The target is a putative restriction endonuclease domain-containing protein from Cyanobacteriota. Its modelled binding site spans several strands and neighboring loops, and the binder is a nanobody.

Target sequence: MACPWAAVAPACALATSLSGARPKTAMSNSSINQGRILRNLMRLMDVTCGHSLYEVLPRGVQMWLPEQERGVYPDLIVVAGAPLLHDGQADRVLNPCVLFEILSDPTPSYSPEAAALPERGGLFRQCRAIPYLQAYVFVHQTEARVEQFYRADAEHLWGMTAQTGLDSVVELAITNARLPMMDIYAQVDSSLLV

Starting nanobody: QVQLQESGGGLVQAGGSLRLSCAASGSSFRILAMGWYRQAPGKEREQVAGINIGGSTKYADSVKGRFTISRDNDTVYLQMNSLKPEDTAVYYCAAVVIDFDSGGRLGEYWGQGTQVTVSS

Predicted starting complex, target first:
Amino acid sequence: MACPWAAVAPACALATSLSGARPKTAMSNSSINQGRILRNLMRLMDVTCGHSLYEVLPRGVQMWLPEQERGVYPDLIVVAGAPLLHDGQADRVLNPCVLFEILSDPTPSYSPEAAALPERGGLFRQCRAIPYLQAYVFVHQTEARVEQFYRADAEHLWGMTAQTGLDSVVELAITNARLPMMDIYAQVDSSLLV
Amino acid sequence: QVQLQESGGGLVQAGGSLRLSCAASGSSFRILAMGWYRQAPGKEREQVAGINIGGSTKYADSVKGRFTISRDNDTVYLQMNSLKPEDTAVYYCAAVVIDFDSGGRLGEYWGQGTQVTVSS
Repeated sequence: MACPWAAVAPACALATSLSGARPKTAMSNSSINQGRILRNLMRLMDVTCGHSLYEVLPRGVQMWLPEQERGVYPDLIVVAGAPLLHDGQADRVLNPCVLFEILSDPTPSYSPEAAALPERGGLFRQCRAIPYLQAYVFVHQTEARVEQFYRADAEHLWGMTAQTGLDSVVELAITNARLPMMDIYAQVDSSLLV
Repeated sequence: QVQLQESGGGLVQAGGSLRLSCAASGSSFRILAMGWYRQAPGKEREQVAGINIGGSTKYADSVKGRFTISRDNDTVYLQMNSLKPEDTAVYYCAAVVIDFDSGGRLGEYWGQGTQVTVSS
């Protein structure tokens, strides 16, 4: 009997990213909410992007930055068509078209200027050189807020849209996917979204 | 706007070959991926083959080794060899495109479909 969610990767191993290196604080709620948001995003992207022109790759798949000669792990990778692999390595993807980053807790105050900071926006800045990349999406854990940076033209100009509140809808610039904020934040602890 | 024009469908005996083509046209666009899909009567549309701008390809298990997708600029081809009656379907070309006339938005475009009929 085929599972109706068989197309969704079993990235529920997201809990394995929770290491003992963290300070002794009440960090479990933020880690749980990151996992819930990732699960929600994977489901939404799989349903809305279809299965034919895009492939949604879960956390754990490495993206290769050729100019920096290093691998990085975005929270979610969307590829138009099929993955282009660095040196034939099955886990080193070169051609993301959409990237998602779920902002860590504690999360610095977000602003367009903060996106240039190495700690928060450093990966986005490096990824802008990827010719395939059309959108980079930041998803907050501590409020219902999503910021989308999208490629406005071929000369690397980037626009930005933001959605705040559970009644809003994120319209991805590149897939025409509509992602209701209430679905992105489904089952997320609402006491942490203010 | 981007338009996709398909050609190459028709009737063929089992074991035969066909080559489908799909040309994309428009004023200002960049293709991120192109692919072939098919829909047999009473069945859901399924991906047959895809190719991205970097040349990476993907095939349905049912056509691997028999079908080959390739691309030359804005035209995609599907070479279909060793055709079986089960390959009978309407074949659609689709593309994911950056349309610079609409502010660089990503769009999905589909052709009208072309009938492939494989007789036993």

All structures and effects of mutations here come from scored computer predictions, not measurements. Numbering runs sequentially along each chain, with no antibody scheme. Each mutant is made from and compared with the reference, the best design so far. Initially this is the starting nanobody, which has no reliable placement on the target.

## Mutant 1

What follows from N52T in the binder's CDR2 loop and L106V in CDR3, where neither original residue has a known contact?

The pair is computed to be unfavorable. The nanobody still has no dependable pose, so contacts cannot explain why.

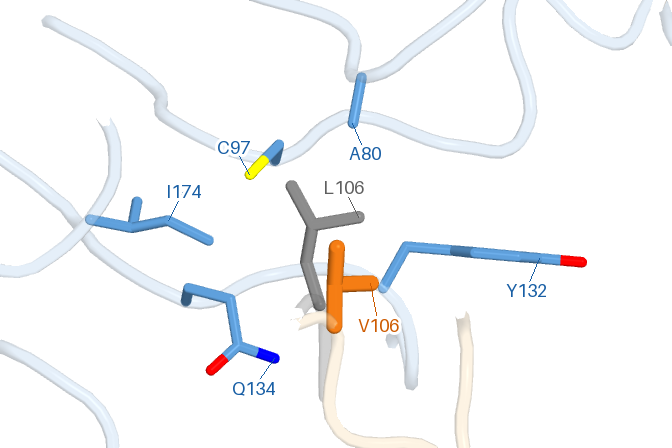
L106V is overlaid near target C97, Q134 and I174, with the old side chain gray, the new one orange and target residues blue. Only one of the repeated predictions is pictured each time, with dashes for its possible hydrogen bonds; the description keeps to bonds found in a majority of the models.

## Mutant 2

How does the unplaced binder fare with S56F, adding a ring to CDR2, and R105D, reversing a CDR3 charge?

It is inferior by the score. Its placement stays uncertain, and the two effects cannot be separated.

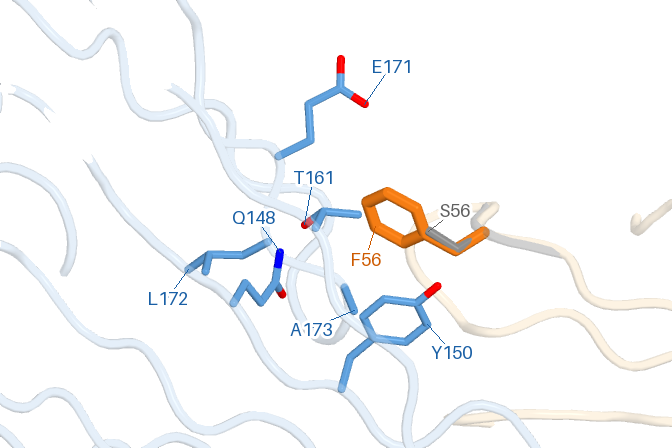
S56F is overlaid near target Y150, E171 and L172.

## Mutant 3

Binder K58, in CDR2, has no established partner. What does K58W do?

It brings a predicted loss. Trading a flexible, charged side chain for a broad ring yields no credible interface to interpret.

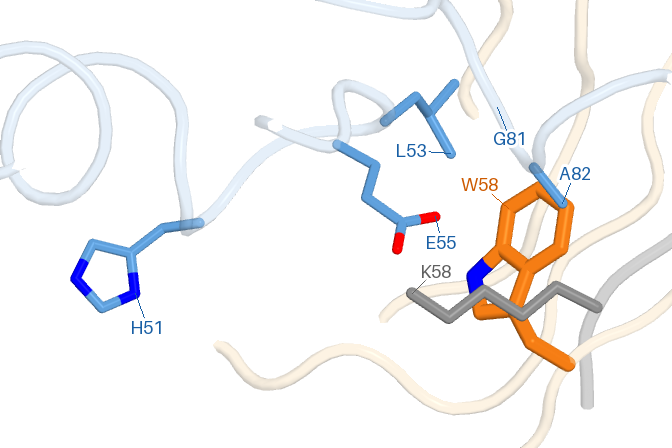
K58W appears with target L53, G81 and A82.

## Mutant 4

What if L106E puts an acid in place of the CDR3 leucine, whose contacts are undefined?

The mutation is expected to hurt. The position may prefer a nonpolar side chain, though without a reliable pose this is tentative.

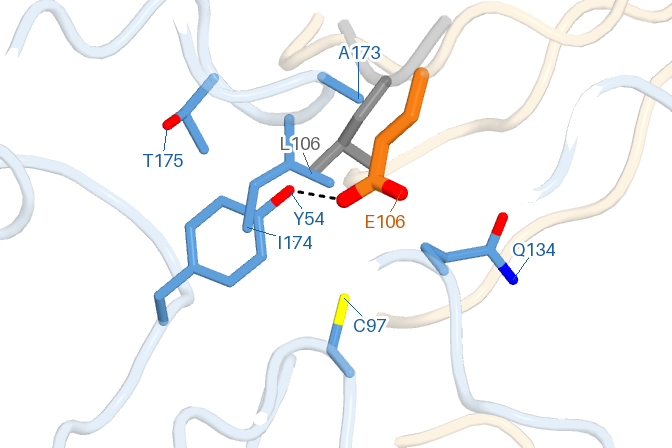
L106E appears with target C97, Q134 and I174.

## Mutant 5

And if L106W makes that same leucine a large aromatic residue?

This is also unfavorable in the calculation, and the pose stays unresolved. Together with L106E, it suggests that leucine's size may matter as well as its hydrophobicity.

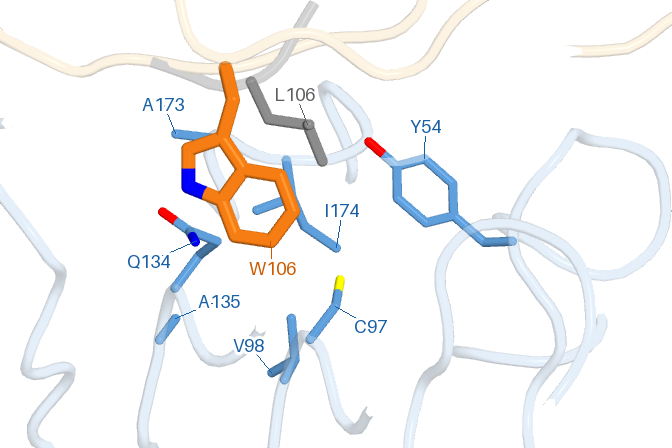
L106W appears with target C97, V98 and I174.

## Mutant 6

What comes of A33Y, which enlarges a CDR1 alanine with no assigned contacts?

The result is a large predicted gain, and this mutant becomes the reference. The nanobody now has a confident placement, with its Y33 against target A80 and G81. These small residues probably leave an accessible surface that a ring can cover and a methyl group cannot.

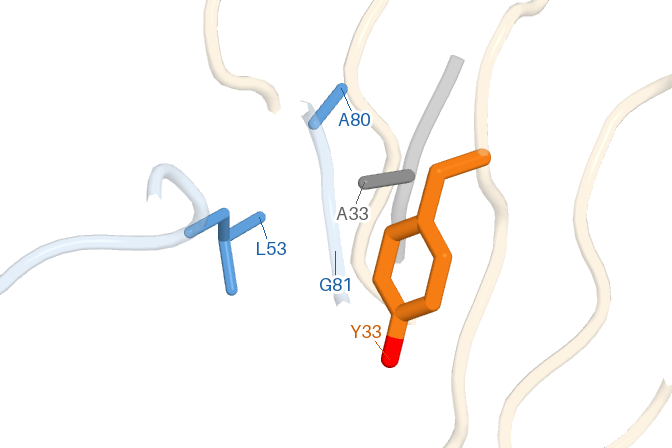
A33Y appears with target L53, A80 and G81.

## Mutant 7

In CDR3, F100 rests on target D153 and A154, and E108 on target L53. What do F100Y and E108D change?

The score is essentially level, and the reference stays. Binder Y100 keeps the same partners, while D108 meets target L53 and Y54. Retaining a ring and an acid apparently preserves the local fit.

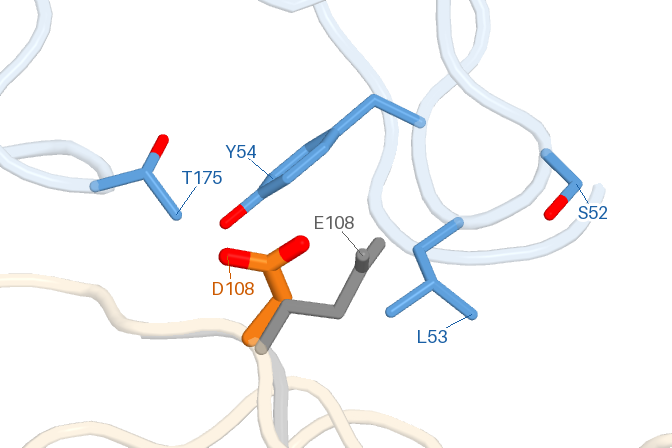
E108D appears with target L53, Y54 and T175.

## Mutant 8

G54 in CDR2 has no consistent contact, while the backbone of G104 in CDR3 hydrogen-bonds to target Q134. What happens with G54M and G104Q?

They produce a large predicted loss, and the binder can no longer be placed reliably. Lost glycine flexibility is one possibility, but other mutants accept large residues at each position, so the cause is unclear.

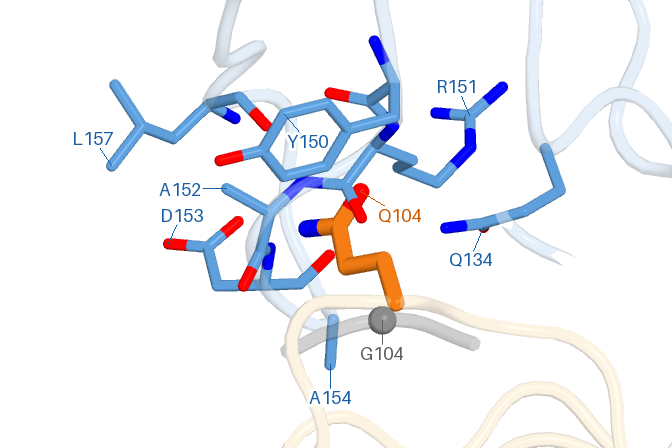
G104Q is overlaid near target Q134, A152 and D153.

## Mutant 9

Binder S56 grazes target L84, K58 meets target A82, G103 brushes target Y150, and G104 bonds to target Q134. How do S56G, K58R, G103S and G104F fare together?

They are computed to be about neutral and are not kept. Binder F104 retains the backbone bond and adds packing against target A152 and D153. However, binder F100 leaves target D153, and R105 loses its hydrogen bond to target I174, so the changes may cancel.

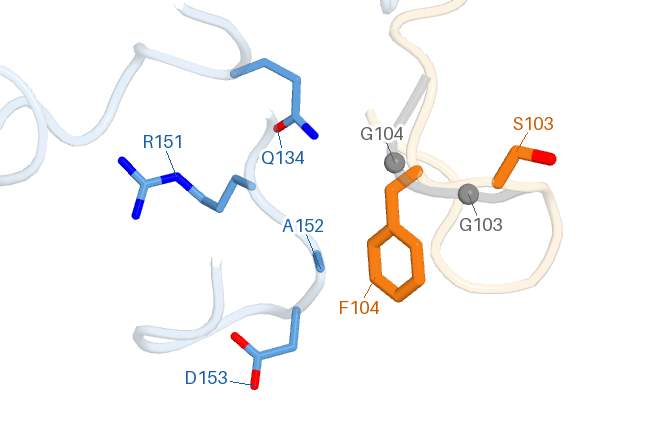
G104F and G103S appear with target Q134, A152 and D153.

## Mutant 10

What results from G54I, at the free CDR2 glycine, with E108M, at the glutamate touching target L53?

The pair is inferior by the score. The binder adopts a different pose, with I54 on target Y150 and M108 lacking a stable partner. That shift makes either mutation hard to judge.

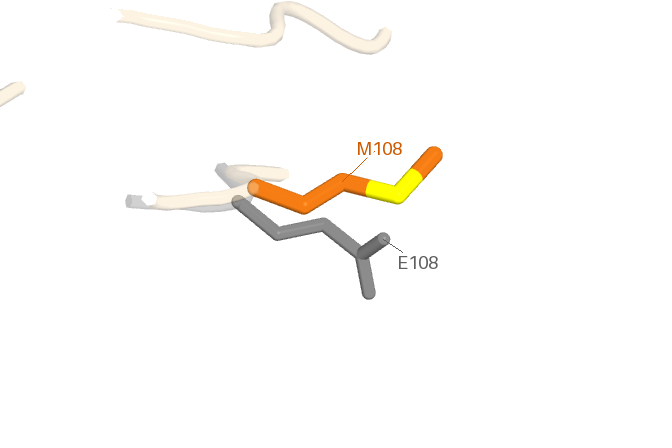
E108M is shown in overlay, with no target residue near enough to draw.

## Mutant 11

Binder I53 lies against target Y132, while R105 touches target A173 and hydrogen-bonds to the target backbone at L172 and I174. What is the effect of I53V with R105K?

They are expected to help, and both enter the reference. Binder V53 still meets target Y132, and K105 lies along target A173 and I174 without arginine's hydrogen bonds. The smaller side chains may fit more easily, but the contacts do not clearly explain the gain.

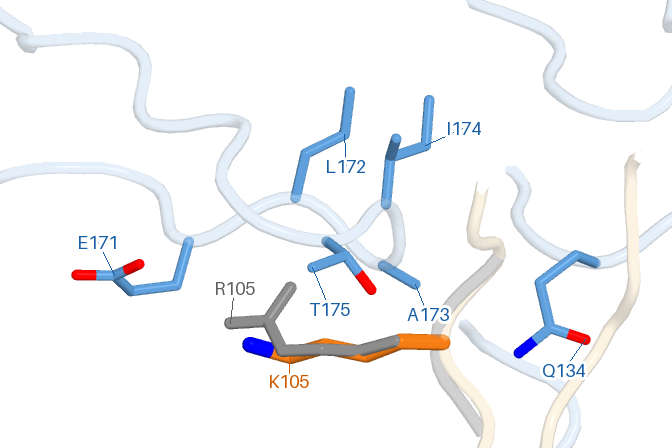
R105K appears with target L172, A173 and I174.

## Mutant 12

L32 in CDR1 contacts target A80 and Y132, and binder K58 skims target A82. Where do L32F and K58S lead?

They are computed to be strongly unfavorable. Binder S58 still skims target A82, but F32 now meets target Q134, which binder I98 no longer touches. Binder R30 also loses its bond to target P131. The ring may displace its neighbors, although it is not tested alone.

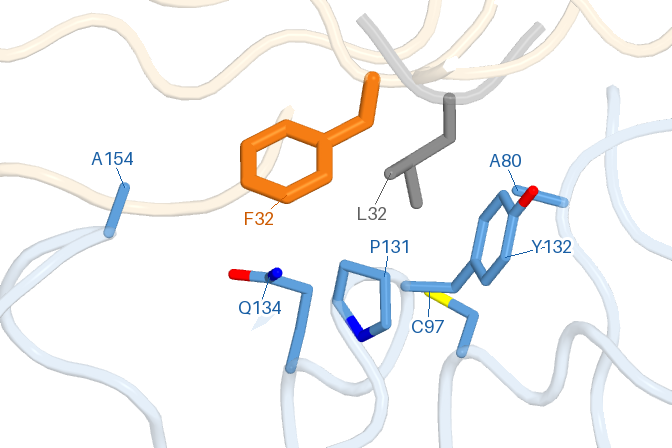
L32F appears with target A80, Y132 and Q134.

## Mutant 13

Binder R30 bonds to the target backbone at P131 and A154, L32 touches target A80 and Y132, and I98 meets target Q134. Binder L106 nestles among target C97, Q134 and I174. What do R30W, L32F, I98T and L106E do?

The predicted loss is large, and no trustworthy pose remains. Burying an acid while removing arginine's hydrogen bonds could contribute, but no single mutation can be blamed.

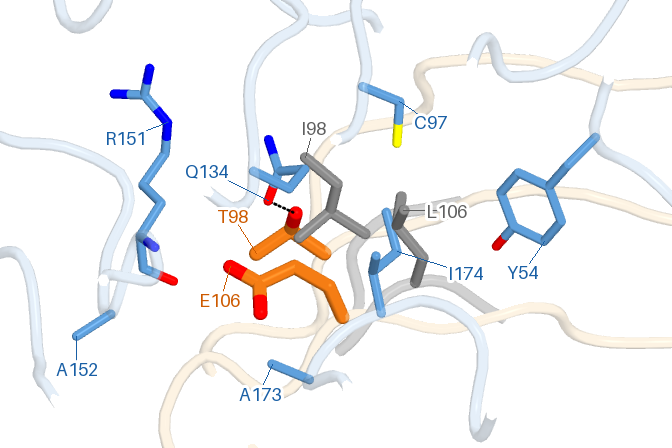
L106E and I98T appear with target C97, Q134 and I174.

## Mutant 14

In CDR1, S27 and F29 lack lasting contacts, and R30 bonds to the target backbone near the like-charged target R151. G107 in CDR3 grazes target Y54 and T175. What about S27I, F29L, R30Y and G107L?

The set is expected to hurt. Binder Y30 meets target A6, L29 brushes target P4, L107 grazes target T175, and I27 stays free. Contacts elsewhere shift both ways. Losing arginine's hydrogen bonds may outweigh any relief from charge repulsion.

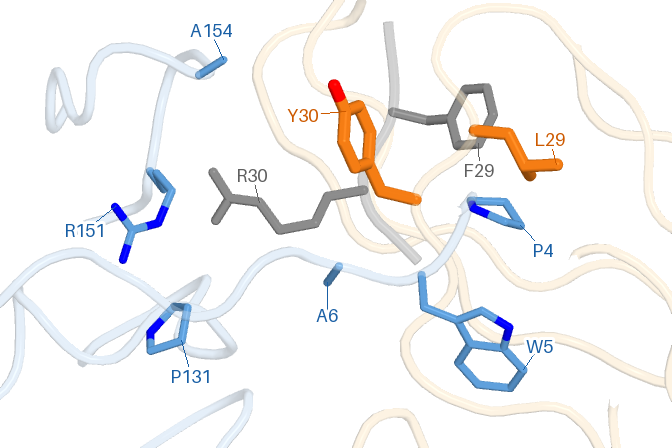
R30Y and F29L appear with target P4, A6, P131 and R151.

## Mutant 15

Binder F29 is free, G54 lightly touches target L84 and Y132, A94 meets target L53, and E108 meets target L53 and Y54. How do F29Y, G54L, A94P and E108A compare?

This mutant is superior by the score and becomes the reference. Binder L54 reaches target L84 and L94, while Y29 stays free, P94 keeps its partner and A108 makes lighter contact. The new hydrophobic packing among leucines is a plausible, though not isolated, cause.

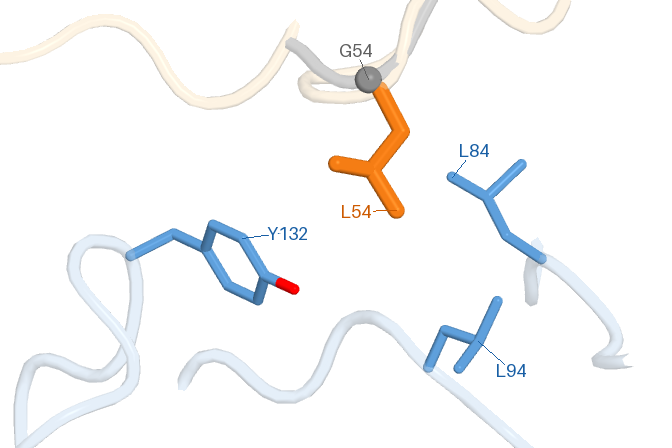
G54L appears with target L84, L94 and Y132.

## Mutant 16

Binder F100 covers target R151 through A154. Binder L106 contacts target Y54, C97, Q134 and I174, and pairs its backbone with target A173 and T175. What follows from F100I and L106N?

The mutant is far inferior by the score. Binder I100 only grazes target A154. N106 still touches target I174 and bonds to target N176, but the backbone pairing is gone, as is the bond from binder G104 to target Q134. Reduced nonpolar packing probably loosens CDR3 as a whole.

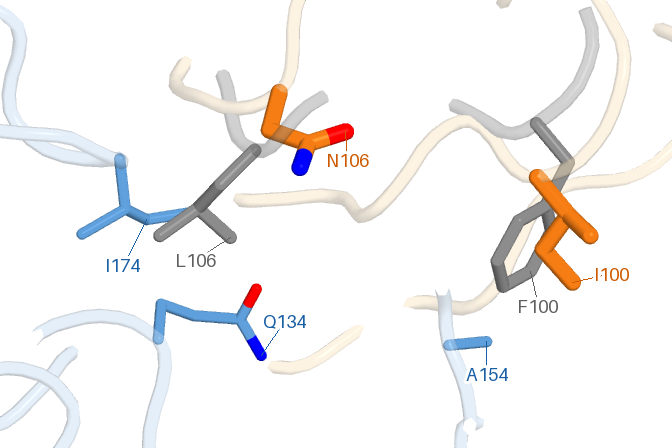
L106N and F100I are overlaid near target Q134, A154 and I174.

## Mutant 17

In CDR2, N52 rests against target L84, which S56 only brushes. What happens with N52F and S56Y?

The pair is computed to be favorable and joins the reference. Binder F52 covers target G81, A82 and L84, and Y56 meets target L84 and L94. Hydrogen bonds form from binder V53 to target Y132 and from binder K58 to target P83, though some other contacts lapse. The rings likely cover this nonpolar patch better than small polar residues do.

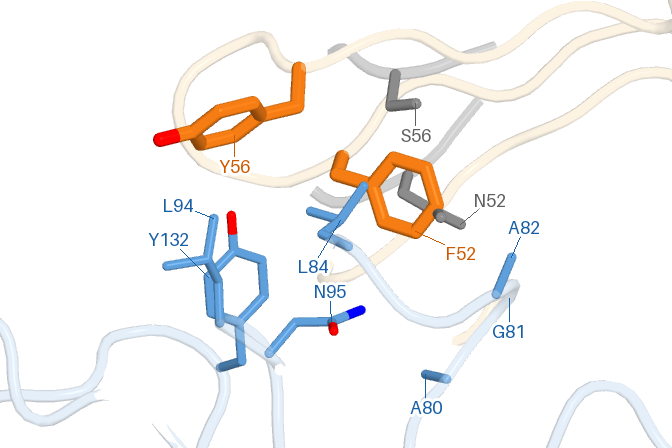
N52F and S56Y appear with target G81, A82, L84 and L94.

## Mutant 18

Binder V53 touches target Y132 and hydrogen-bonds to it through its own backbone. What does V53W do?

It causes a large predicted loss. W53 keeps both interactions and adds target P131, while binder F100 loses target A152. These modest changes hardly explain the size of the loss, though the bulky ring may strain the fit.

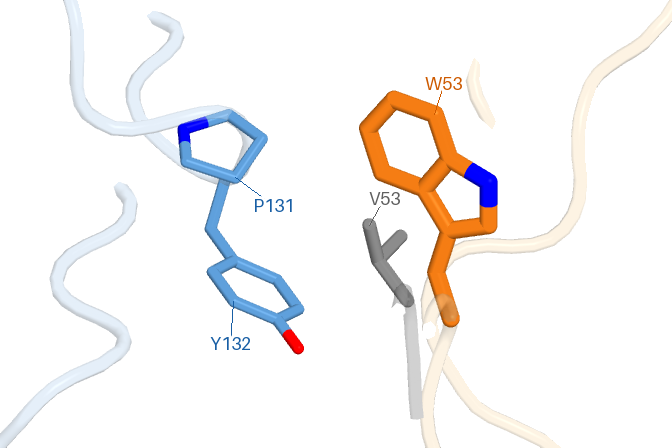
V53W appears with target P131 and Y132.

## What the target wants

The best design is mutant 17, far superior to the start by the score and with a confidently predicted interface. It carries F29Y, A33Y, N52F, I53V, G54L, S56Y, A94P, R105K and E108A.

Its sequence: QVQLQESGGGLVQAGGSLRLSCAASGSSYRILYMGWYRQAPGKEREQVAGIFVLGYTKYADSVKGRFTISRDNDTVYLQMNSLKPEDTAVYYCPAVVIDFDSGGKLGAYWGQGTQVTVSS

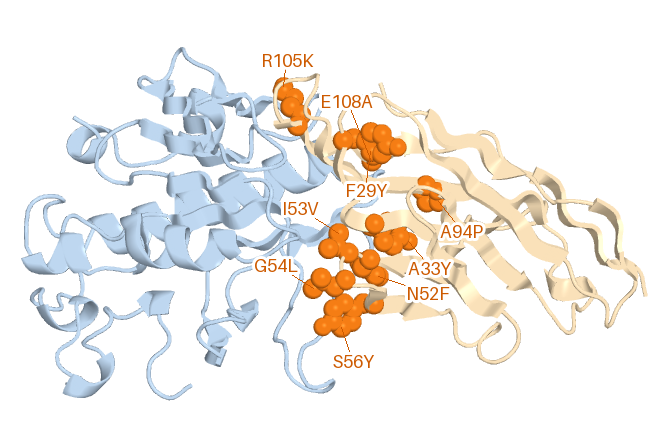
The whole final complex shows the target in pale blue and the binder in pale orange, with side chains that differ from the start as orange spheres.

The predictions favor aromatic cover for the target surface from G81 to L84 and at L94. Binder Y33 has the clearest support, while F52 and Y56 are supported as a pair. Beside them, aliphatic binder residues L32, V53 and L54 suit target P131 and Y132. Target L53 draws further nonpolar packing from binder Y37, P94, V96, A108 and W110.

In CDR3, the models favor a ring at binder position 100, over target R151 through A154, and leucine at 106, with its backbone paired to target A173 and T175. Binder I98 and the G104 backbone engage target Q134. Among the binder's basic residues, K105 forms a salt bridge with target E171, while R30 and K58 hydrogen-bond to the target backbone.

The predictions argue against tryptophan at binder position 53 and, in the starting design, against K58W, L106W and L106E. L32F, F100I, L106N and aromatic replacements of R30 also warrant caution, though they appear only in combinations. Added bulk is expected to help mainly where an open, nonpolar surface can receive it.